Client: A phenylalanine in one of the target's loops stands out at this site. The target is a MobA/VirD2-like nuclease domain-containing protein from Oscillospiraceae, possibly just one domain of it, and the binder is a three-helix minibinder of 66 residues.

Target sequence: MPVMKVANKKGTHQNENARSLLYDYIMQPNKIPHQLVGRESVGANVVEEMNQTAQQFNKDSRIRVRHFMVSYTPFDTTDPTVVDAIAREVAAYLGQRYQVVYAVHEDTKNLHFHIMFNAVSYVDGYKYHGDKAEHFQLLNAINAANHRYGIYSIKYVSTLSDEDIQ

Starting binder: VPGRSPEAKKAQAEILPIVAEVVGGDADIVRVYAKVLRTMTLAELRRFRRRAERLLREVRRKEAAQ

Computed backbone of the complex, before any changes:
Amino acid sequence: MPVMKVANKKGTHQNENARSLLYDYIMQPNKIPHQLVGRESVGANVVEEMNQTAQQFNKDSRIRVRHFMVSYTPFDTTDPTVVDAIAREVAAYLGQRYQVVYAVHEDTKNLHFHIMFNAVSYVDGYKYHGDKAEHFQLLNAINAANHRYGIYSIKYVSTLSDEDIQ
Amino acid sequence: VPGRSPEAKKAQAEILPIVAEVVGGDADIVRVYAKVLRTMTLAELRRFRRRAERLLREVRRKEAAQ
Repeated sequence: MPVMKVANKKGTHQNENARSLLYDYIMQPNKIPHQLVGRESVGANVVEEMNQTAQQFNKDSRIRVRHFMVSYTPFDTTDPTVVDAIAREVAAYLGQRYQVVYAVHEDTKNLHFHIMFNAVSYVDGYKYHGDKAEHFQLLNAINAANHRYGIYSIKYVSTLSDEDIQ
Repeated sequence: VPGRSPEAKKAQAEILPIVAEVVGGDADIVRVYAKVLRTMTLAELRRFRRRAERLLREVRRKEAAQ
């Protein structure tokens, strides 16, 4: 059964540095041995482009970036390329309105992907609220991708802890 | 209710340690599987146990090869 964990809005990162700190975390070389990473609606200068979009709409404040992970057990899959395919489909869904980057972490027995996406939409400057309706739509997109690869729906959603991001 | 017979409860208790080893002892994941196992019929539990035992052998084989 896959598990979803969502970052707490009360994050401890410096406000101006939130995007760069998260990017550096998810791109750690020891966590991505096969470089299963991807971008949607953003170029190679991920953090700078996300900063520019938020500044363009005069909304570069408070919650700057959104973060979640999905973890898969050996019961779900042991193939990191399956997790990459799912992460890419979820990133494409979010990329319709937001700048997105993901990485597949392979440093534990439970494969997982991390997604960061800009809180400010490049389409119209809408700021992602993360309310129940938005969360349910995201969960449905993840589960649709899971089902295409023969993986069950997420049964458990919790908050990311400091232990989860080590 | 399927998952509540003495036979089903025994099967659930025997499967959970296998699940725990397969998932690296993650308590949150084990708790999720405990809930799911309680919804299974005895036939479903027996099928799941065979799959869990197969995955455990694969996990142990990978660990031994490292």

What surrounds that ring?

Consultant: That is the target's Phe75, and all three binder helices meet it. The site also includes the target's Met1, Thr73, Pro74, Lys109, Asn110 and Tyr156. The structures are computed, and every verdict on binding comes from a prediction about the interface, with nothing measured.

Client: Each variant makes substitutions in the binder and is compared with the working design, the best so far. What about Val32→Tyr, Lys35→Leu and Val36→Asp in helix 2?

Consultant: Both valines touch target Met1, Val32 also meets Tyr156, and Lys35 has no stable partner. The calculation favors this variant, which becomes the working design. The partners stay the same, so contacts alone don't explain the gain. Tyrosine may cover more of that surface, but no substitution can take sole credit.

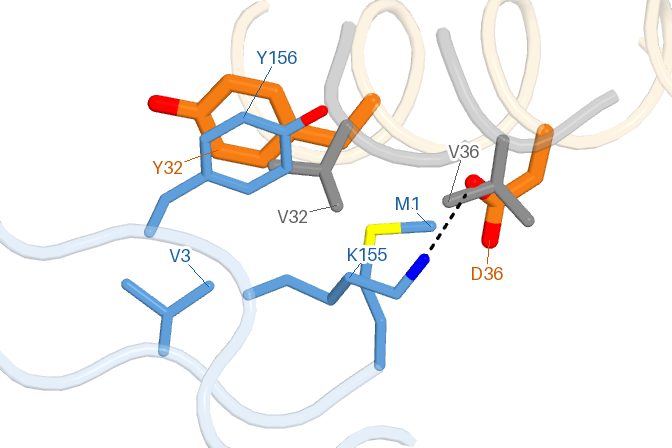
Val32→Tyr and Val36→Asp near target Met1, Val3, Lys155 and Tyr156, with old side chains gray, new ones orange and target residues blue. In every panel, a dashed line is a polar contact in that particular model; some don't hold up in repeat predictions, and the text doesn't count them.

Client: And Tyr33→Phe with Asp36→Val?

Consultant: Tyr33, in helix 2, hydrogen-bonds to target Thr73 and the Met1 backbone, and rests against both residues and Phe75. Asp36 touches Met1. The pair is strongly disfavored. Phe33 still meets Met1 and Phe75, and Val36 meets Met1, but both hydrogen bonds vanish. The missing hydroxyl is a likely cause.

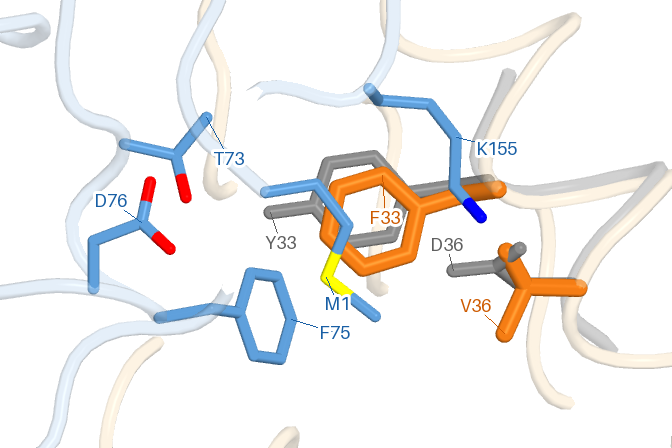
Tyr33→Phe and Asp36→Val beside target Met1, Thr73 and Phe75.

Client: How do Tyr32→Leu, Tyr33→Gln and Glu63→Ser fare?

Consultant: Tyr32 lies against target Met1 and Tyr156, Tyr33 makes its hydrogen bonds beside Phe75, and Glu63 in helix 3 forms a salt bridge with Lys109. The calculation heavily disfavors them. Leu32 keeps its partners and adds Lys155, but Ser63 only grazes Lys109 and Gln33 retains just Met1. Glutamine is polar, yet apparently cannot reproduce tyrosine's reach and flat face.

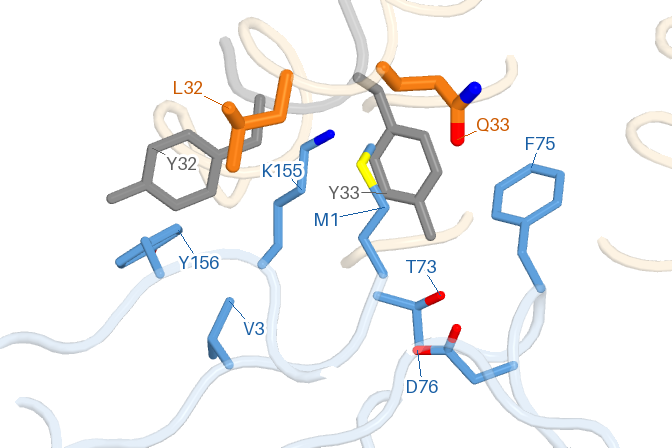
Tyr32→Leu and Tyr33→Gln with target Met1, Thr73, Phe75, Lys155 and Tyr156.

Client: What of Val23→Ile and Glu63→Ala?

Consultant: Val23, in helix 1, touches target Thr73 and Phe75 and has a backbone hydrogen bond with Asn110, while Glu63 pairs with Lys109. This variant is disfavored. Ile23 keeps Thr73 and Asn110 but loses Phe75, and Ala63 has no lasting contact. Either altered packing or the lost charge pair could be responsible.

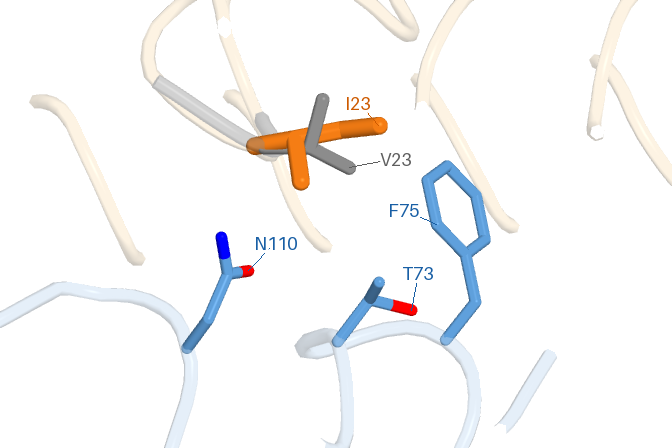
Val23→Ile beside target Thr73, Phe75 and Asn110.

Client: Suppose helix 1 takes Glu21→Lys and Val22→Asp.

Consultant: Glu21 has a backbone hydrogen bond with target Lys109, and Val22 sits against Pro74 and Phe75. The result is strongly disfavored, and the binder can no longer be placed reliably. Plausibly, aspartate is costly to bury against two nonpolar rings, and the new lysine may repel Lys109.

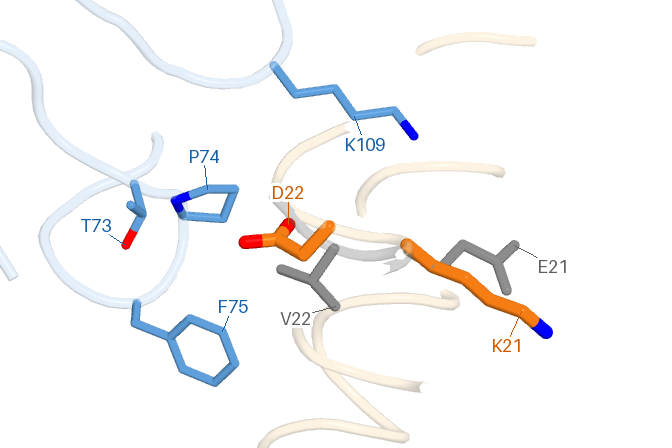
Glu21→Lys and Val22→Asp laid onto the earlier pose, near target Pro74, Phe75 and Lys109.

Client: Then Tyr32→Phe, Tyr33→Ile and Glu58→Gly?

Consultant: Tyr32 spans target Met1 and Tyr156, Tyr33 links Met1, Thr73 and Phe75, and Glu58 in helix 3 touches Thr78. These are disfavored by a wide margin. Phe32 retains only Tyr156, Ile33 only Phe75, and Gly58 nothing steady. Releasing Met1 from both positions probably hurts, and glycine may loosen the helix.

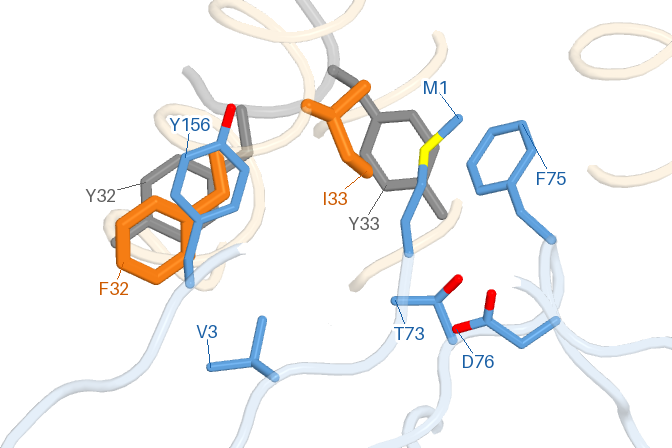
Tyr32→Phe and Tyr33→Ile with target Met1, Thr73, Phe75 and Tyr156.

Client: What happens with Tyr32→Met and Leu55→Phe?

Consultant: Tyr32 contacts target Met1 and Tyr156, and Leu55 in helix 3 covers Pro74 and Phe75. The calculation strongly disfavors the combination. Met32 loses target Met1, while Phe55 keeps both partners. Binder Asp28 and Ile29 gain target Lys5 and Asn110, but binder Arg51 and Val59 stop packing against Phe75 and Lys109. The bulkier ring may be displacing helix 3.

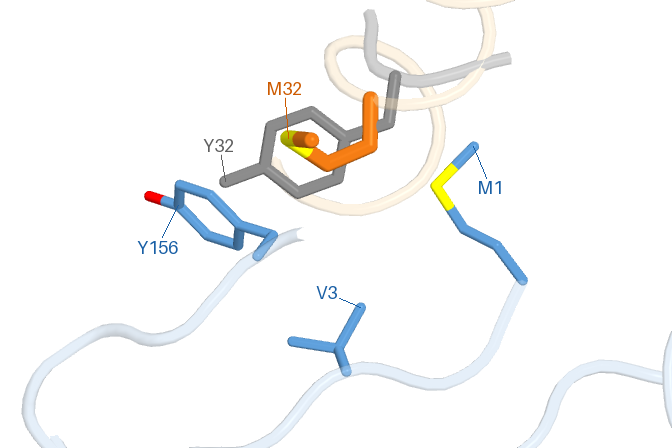
Tyr32→Met near target Met1, Val3 and Tyr156.

Client: How about Glu21→Tyr, Tyr33→Trp and Leu55→Glu?

Consultant: Glu21 has its backbone bond with target Lys109, Tyr33 bonds to Met1 and Thr73, and Leu55 meets Pro74 and Phe75. This set is heavily disfavored. Tyr21 merely brushes Lys109, Trp33 touches Met1 and Phe75 without either hydrogen bond, and Glu55 loses Pro74. Tryptophan likely cannot put a polar group where the hydroxyl sits, and glutamate seems ill suited to a nonpolar patch.

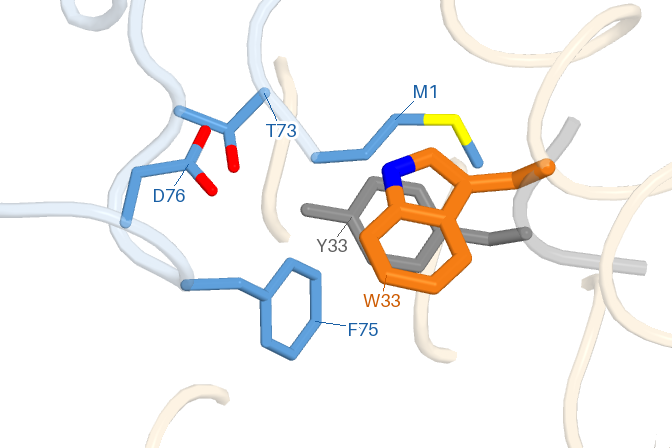
Tyr33→Trp beside target Met1, Thr73 and Phe75.

Client: And Val19→Phe, Ala52→Trp and Glu63→Tyr?

Consultant: Val19 in helix 1 and Ala52 in helix 3 both touch target Phe75, and Glu63 pairs with Lys109. The variant is sharply disfavored, with no dependable model of the complex. Two large rings may fill the space that Phe75 needs.

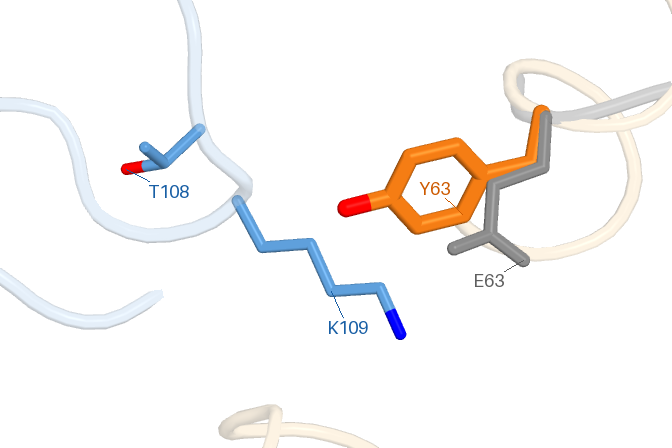
Glu63→Tyr laid onto the earlier pose, near target Thr108 and Lys109.

Client: Where do Tyr32→His and Leu55→Met come out?

Consultant: Tyr32 rests against target Met1 and Tyr156, Leu55 against Pro74 and Phe75. The calculation is essentially indifferent, so the working design stays. Both replacements keep those partners, and binder Ile29 adds target Asn110. A polar ring and a flexible nonpolar chain appear to preserve the fit.

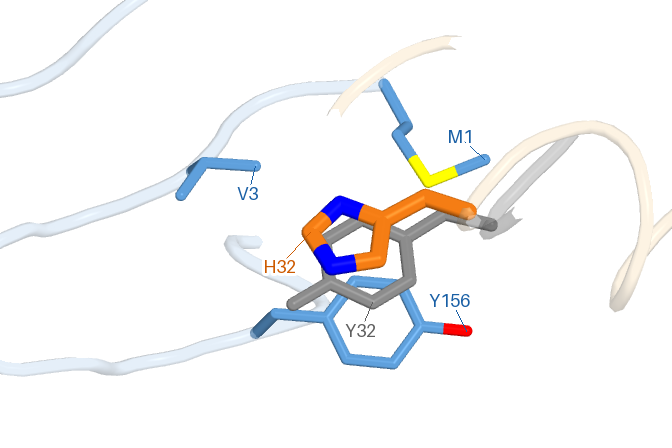
Tyr32→His with target Met1, Val3 and Tyr156.

Client: What about Tyr33→Trp, Asp36→Met and Glu58→Val?

Consultant: Tyr33 bonds to target Met1 and Thr73, Asp36 touches Met1, and Glu58 touches Thr78. Together they are strongly disfavored, and the binder's position becomes uncertain. Losing the hydroxyl while adding bulk around Met1 is a plausible reason.

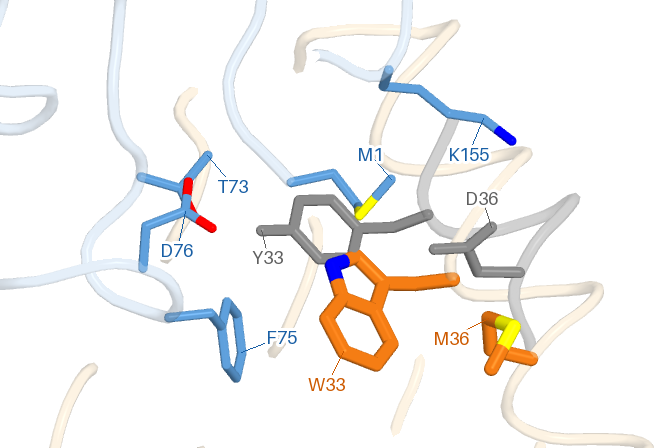
Tyr33→Trp and Asp36→Met near target Met1, Thr73, Phe75 and Lys155.

Client: Consider Val19→Pro with Leu55→Ile.

Consultant: Both original residues touch target Phe75, and Leu55 also meets Pro74. The calculation disfavors this greatly and settles on no trustworthy arrangement. Proline may kink helix 1, while isoleucine's branching near the backbone could change the fit around Phe75.

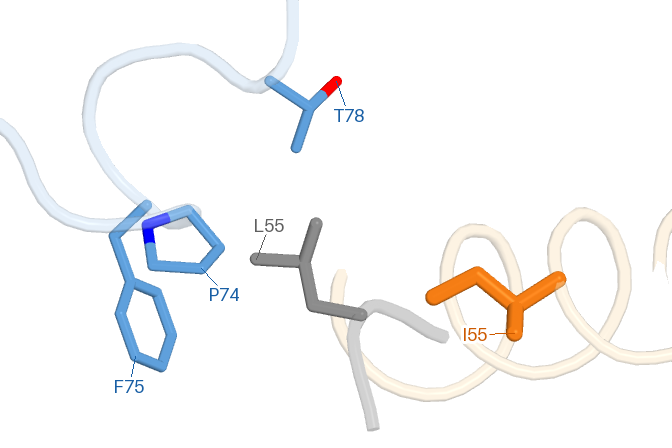
Leu55→Ile laid onto the earlier pose, beside target Pro74, Phe75 and Thr78.

Client: And Val19→Lys with Glu63→Asp?

Consultant: Val19 borders target Phe75, and Glu63 reaches Lys109. This pair is heavily disfavored, leaving the docking unresolved. Aspartate keeps the charge at 63, so the likelier trouble is a long, charged lysine in the nonpolar lining around Phe75.

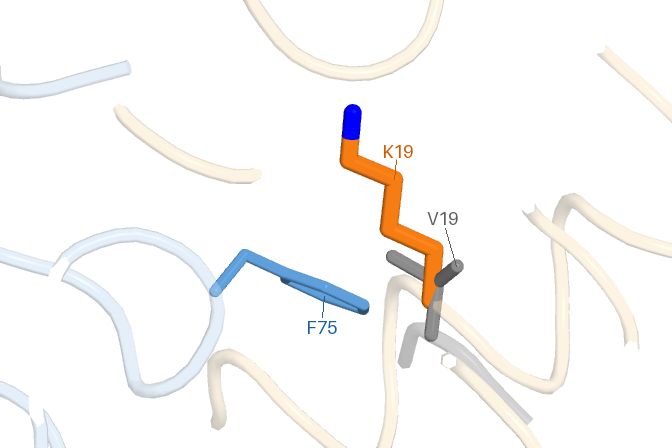
Val19→Lys beside target Phe75.

Client: How do Ile18→Met and Arg51→Gln compare?

Consultant: Ile18 in helix 1 has no stable target contact. Arg51 in helix 3 leans on target Phe75 and hydrogen-bonds to its backbone. The variant is favored and carries forward as the working design. Gln51 keeps both interactions, so they evidently need no positive charge, and Met18 has no steady partner. Elsewhere, binder Asp28 gains a salt bridge with target Lys5, while binder Ile29 and Leu35 meet target Asn110 and Tyr156. A small resettling may help, though similar contacts also appear in disfavored variants.

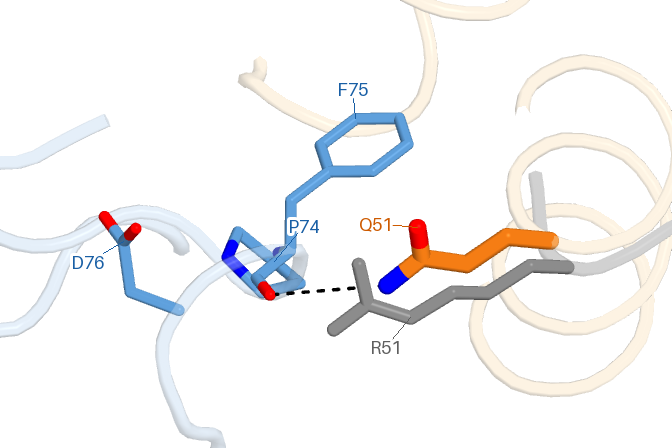
Arg51→Gln with target Pro74, Phe75 and Asp76.

Client: What follows from Tyr32→Asp and Phe48→Val?

Consultant: Tyr32 now covers target Met1, Val3 and Tyr156, and Phe48 in helix 3 meets Phe75. The calculation strongly disfavors the change. Asp32 only skims Lys155 and Tyr156, and Val48 has no persistent contact. Both side chains are probably too short to replace the rings' packing.

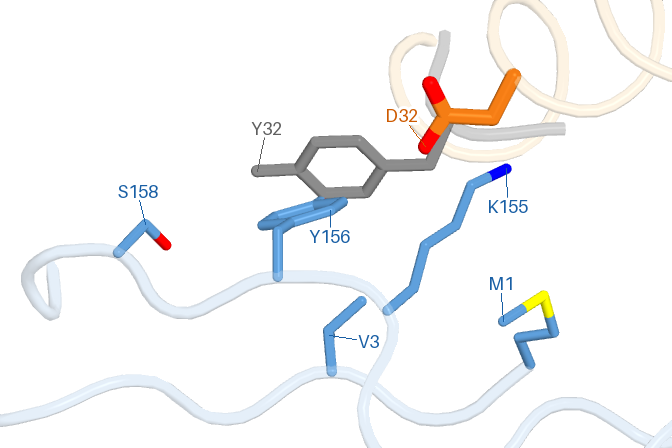
Tyr32→Asp near target Met1, Val3, Lys155 and Tyr156.

Client: And Asp26→Gln with Val59→Gln?

Consultant: Asp26, in the loop between helices 1 and 2, makes only glancing contact with target Asn110. Val59 in helix 3 touches Lys109. These substitutions are favored, and both enter the working design. Gln26 hydrogen-bonds to Asn110, perhaps thanks to its longer reach, and Gln59 still meets Lys109. The gain comes even though binder Glu63 loses its salt bridge and binder Asp28 sits near the like charge of target Asp164.

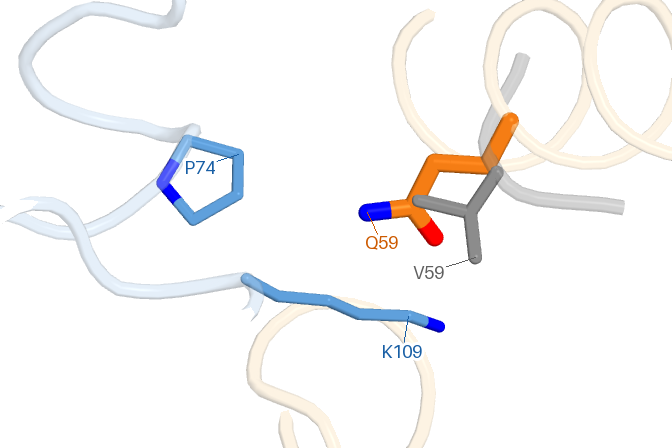
Val59→Gln beside target Pro74 and Lys109.

Client: What about Tyr33→Ala, Asp36→Met and Gln59→Tyr?

Consultant: Tyr33 bonds to target Met1 and Thr73, and Gln59 touches Lys109. Asp36, besides meeting Met1, now has a salt bridge with target Lys155 and a hydrogen bond with Tyr156. The variant is sharply disfavored, and no reliable placement emerges. Alanine and methionine cannot supply those polar links, which probably leaves helix 2 poorly anchored.

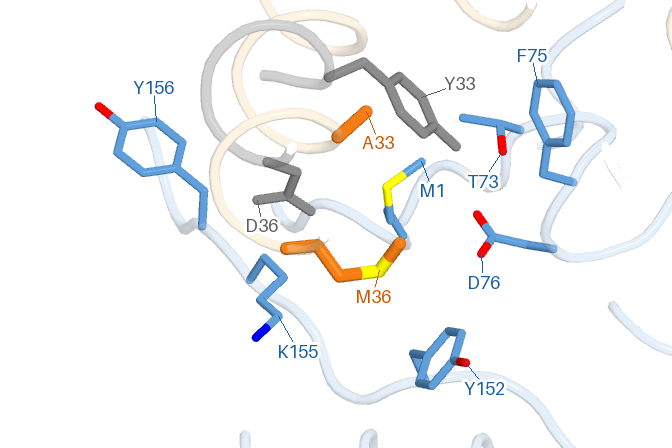
Tyr33→Ala and Asp36→Met with target Met1, Thr73, Phe75, Lys155 and Tyr156.

Client: How do Gln26→Tyr, Asp28→Gln and Gln51→Val do?

Consultant: Gln26 bonds to target Asn110, and Gln51 to the Phe75 backbone. Asp28 in helix 2 pairs with target Lys5, close to Asp164. The calculation heavily disfavors the trio and cannot position the binder with confidence. Any relief from repulsion is presumably outweighed by disturbing three polar links.

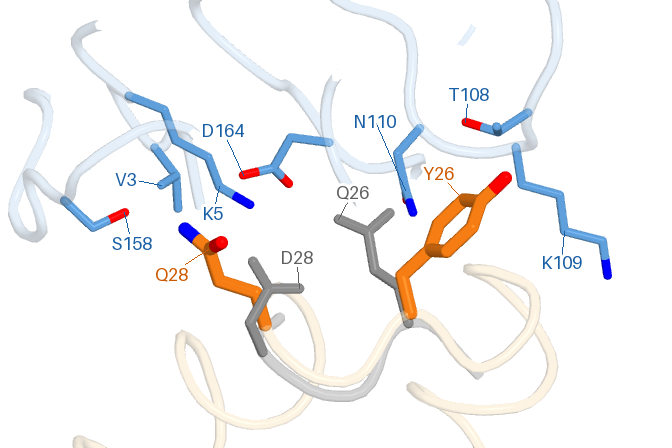
Gln26→Tyr and Asp28→Gln laid onto the earlier pose, near target Lys5, Asn110 and Asp164.

Client: And Phe48→Gly with Ala52→Arg?

Consultant: Both old side chains contact target Phe75 from helix 3. This is strongly disfavored, with no credible bound arrangement. Glycine likely removes one wall of the pocket, while arginine brings bulk and charge to another.

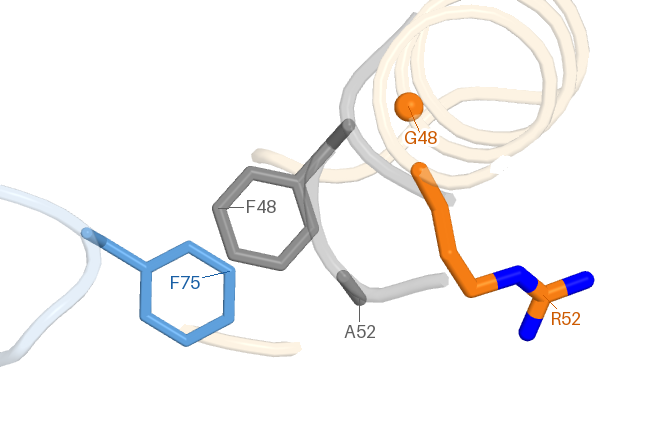
Phe48→Gly and Ala52→Arg laid onto the earlier pose, beside target Phe75.

Client: Which design comes out best overall?

Consultant: The one carrying Ile18→Met, Asp26→Gln, Val32→Tyr, Lys35→Leu, Val36→Asp, Arg51→Gln and Val59→Gln. The calculation favors it greatly over the start, and its interface is confidently predicted.

Final binder: VPGRSPEAKKAQAEILPMVAEVVGGQADIVRYYALDLRTMTLAELRRFRRQAERLLREQRRKEAAQ

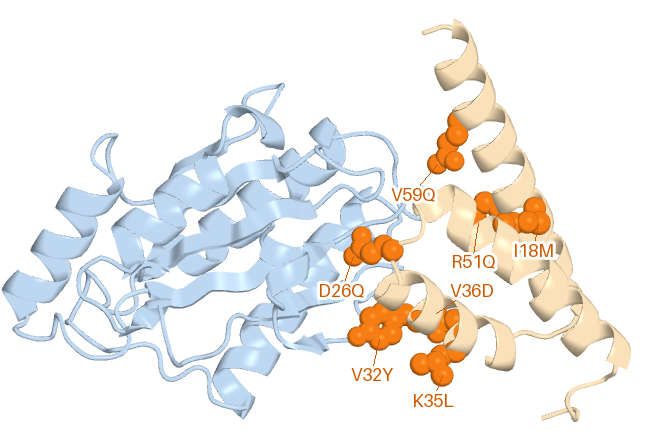
The final complex, with the target pale blue, the binder pale orange and side chains that differ from the start as orange spheres.

Client: So what does this target want from a binder?

Consultant: The predictions favor a snug nonpolar pocket for target Phe75, lined by binder Val19, Val22, Phe48, Ala52 and Leu55, with methionine apparently tolerated at 55. They also favor binder Tyr33, whose ring meets Phe75 while it hydrogen-bonds to target Thr73 and the Met1 backbone. Every variant replacing it is strongly disfavored, though each carries other substitutions too.

At binder position 32, the predictions favor a ring that reaches both target Met1 and Tyr156, as tyrosine and histidine do. Around the rim, the best design uses polar partners: binder Gln26 for target Asn110, Asp28 for Lys5, Asp36 for Lys155 and Tyr156, and Gln51 for the Phe75 backbone. Binder Glu63's salt bridge appears dispensable.

Because the substitutions come in groups, the individual assignments remain inferences. With that caution, the predictions argue against putting charge or much extra bulk into the Phe75 pocket, trimming away its walls, placing proline or glycine in the contacting helices, or giving up the hydroxyl at binder position 33.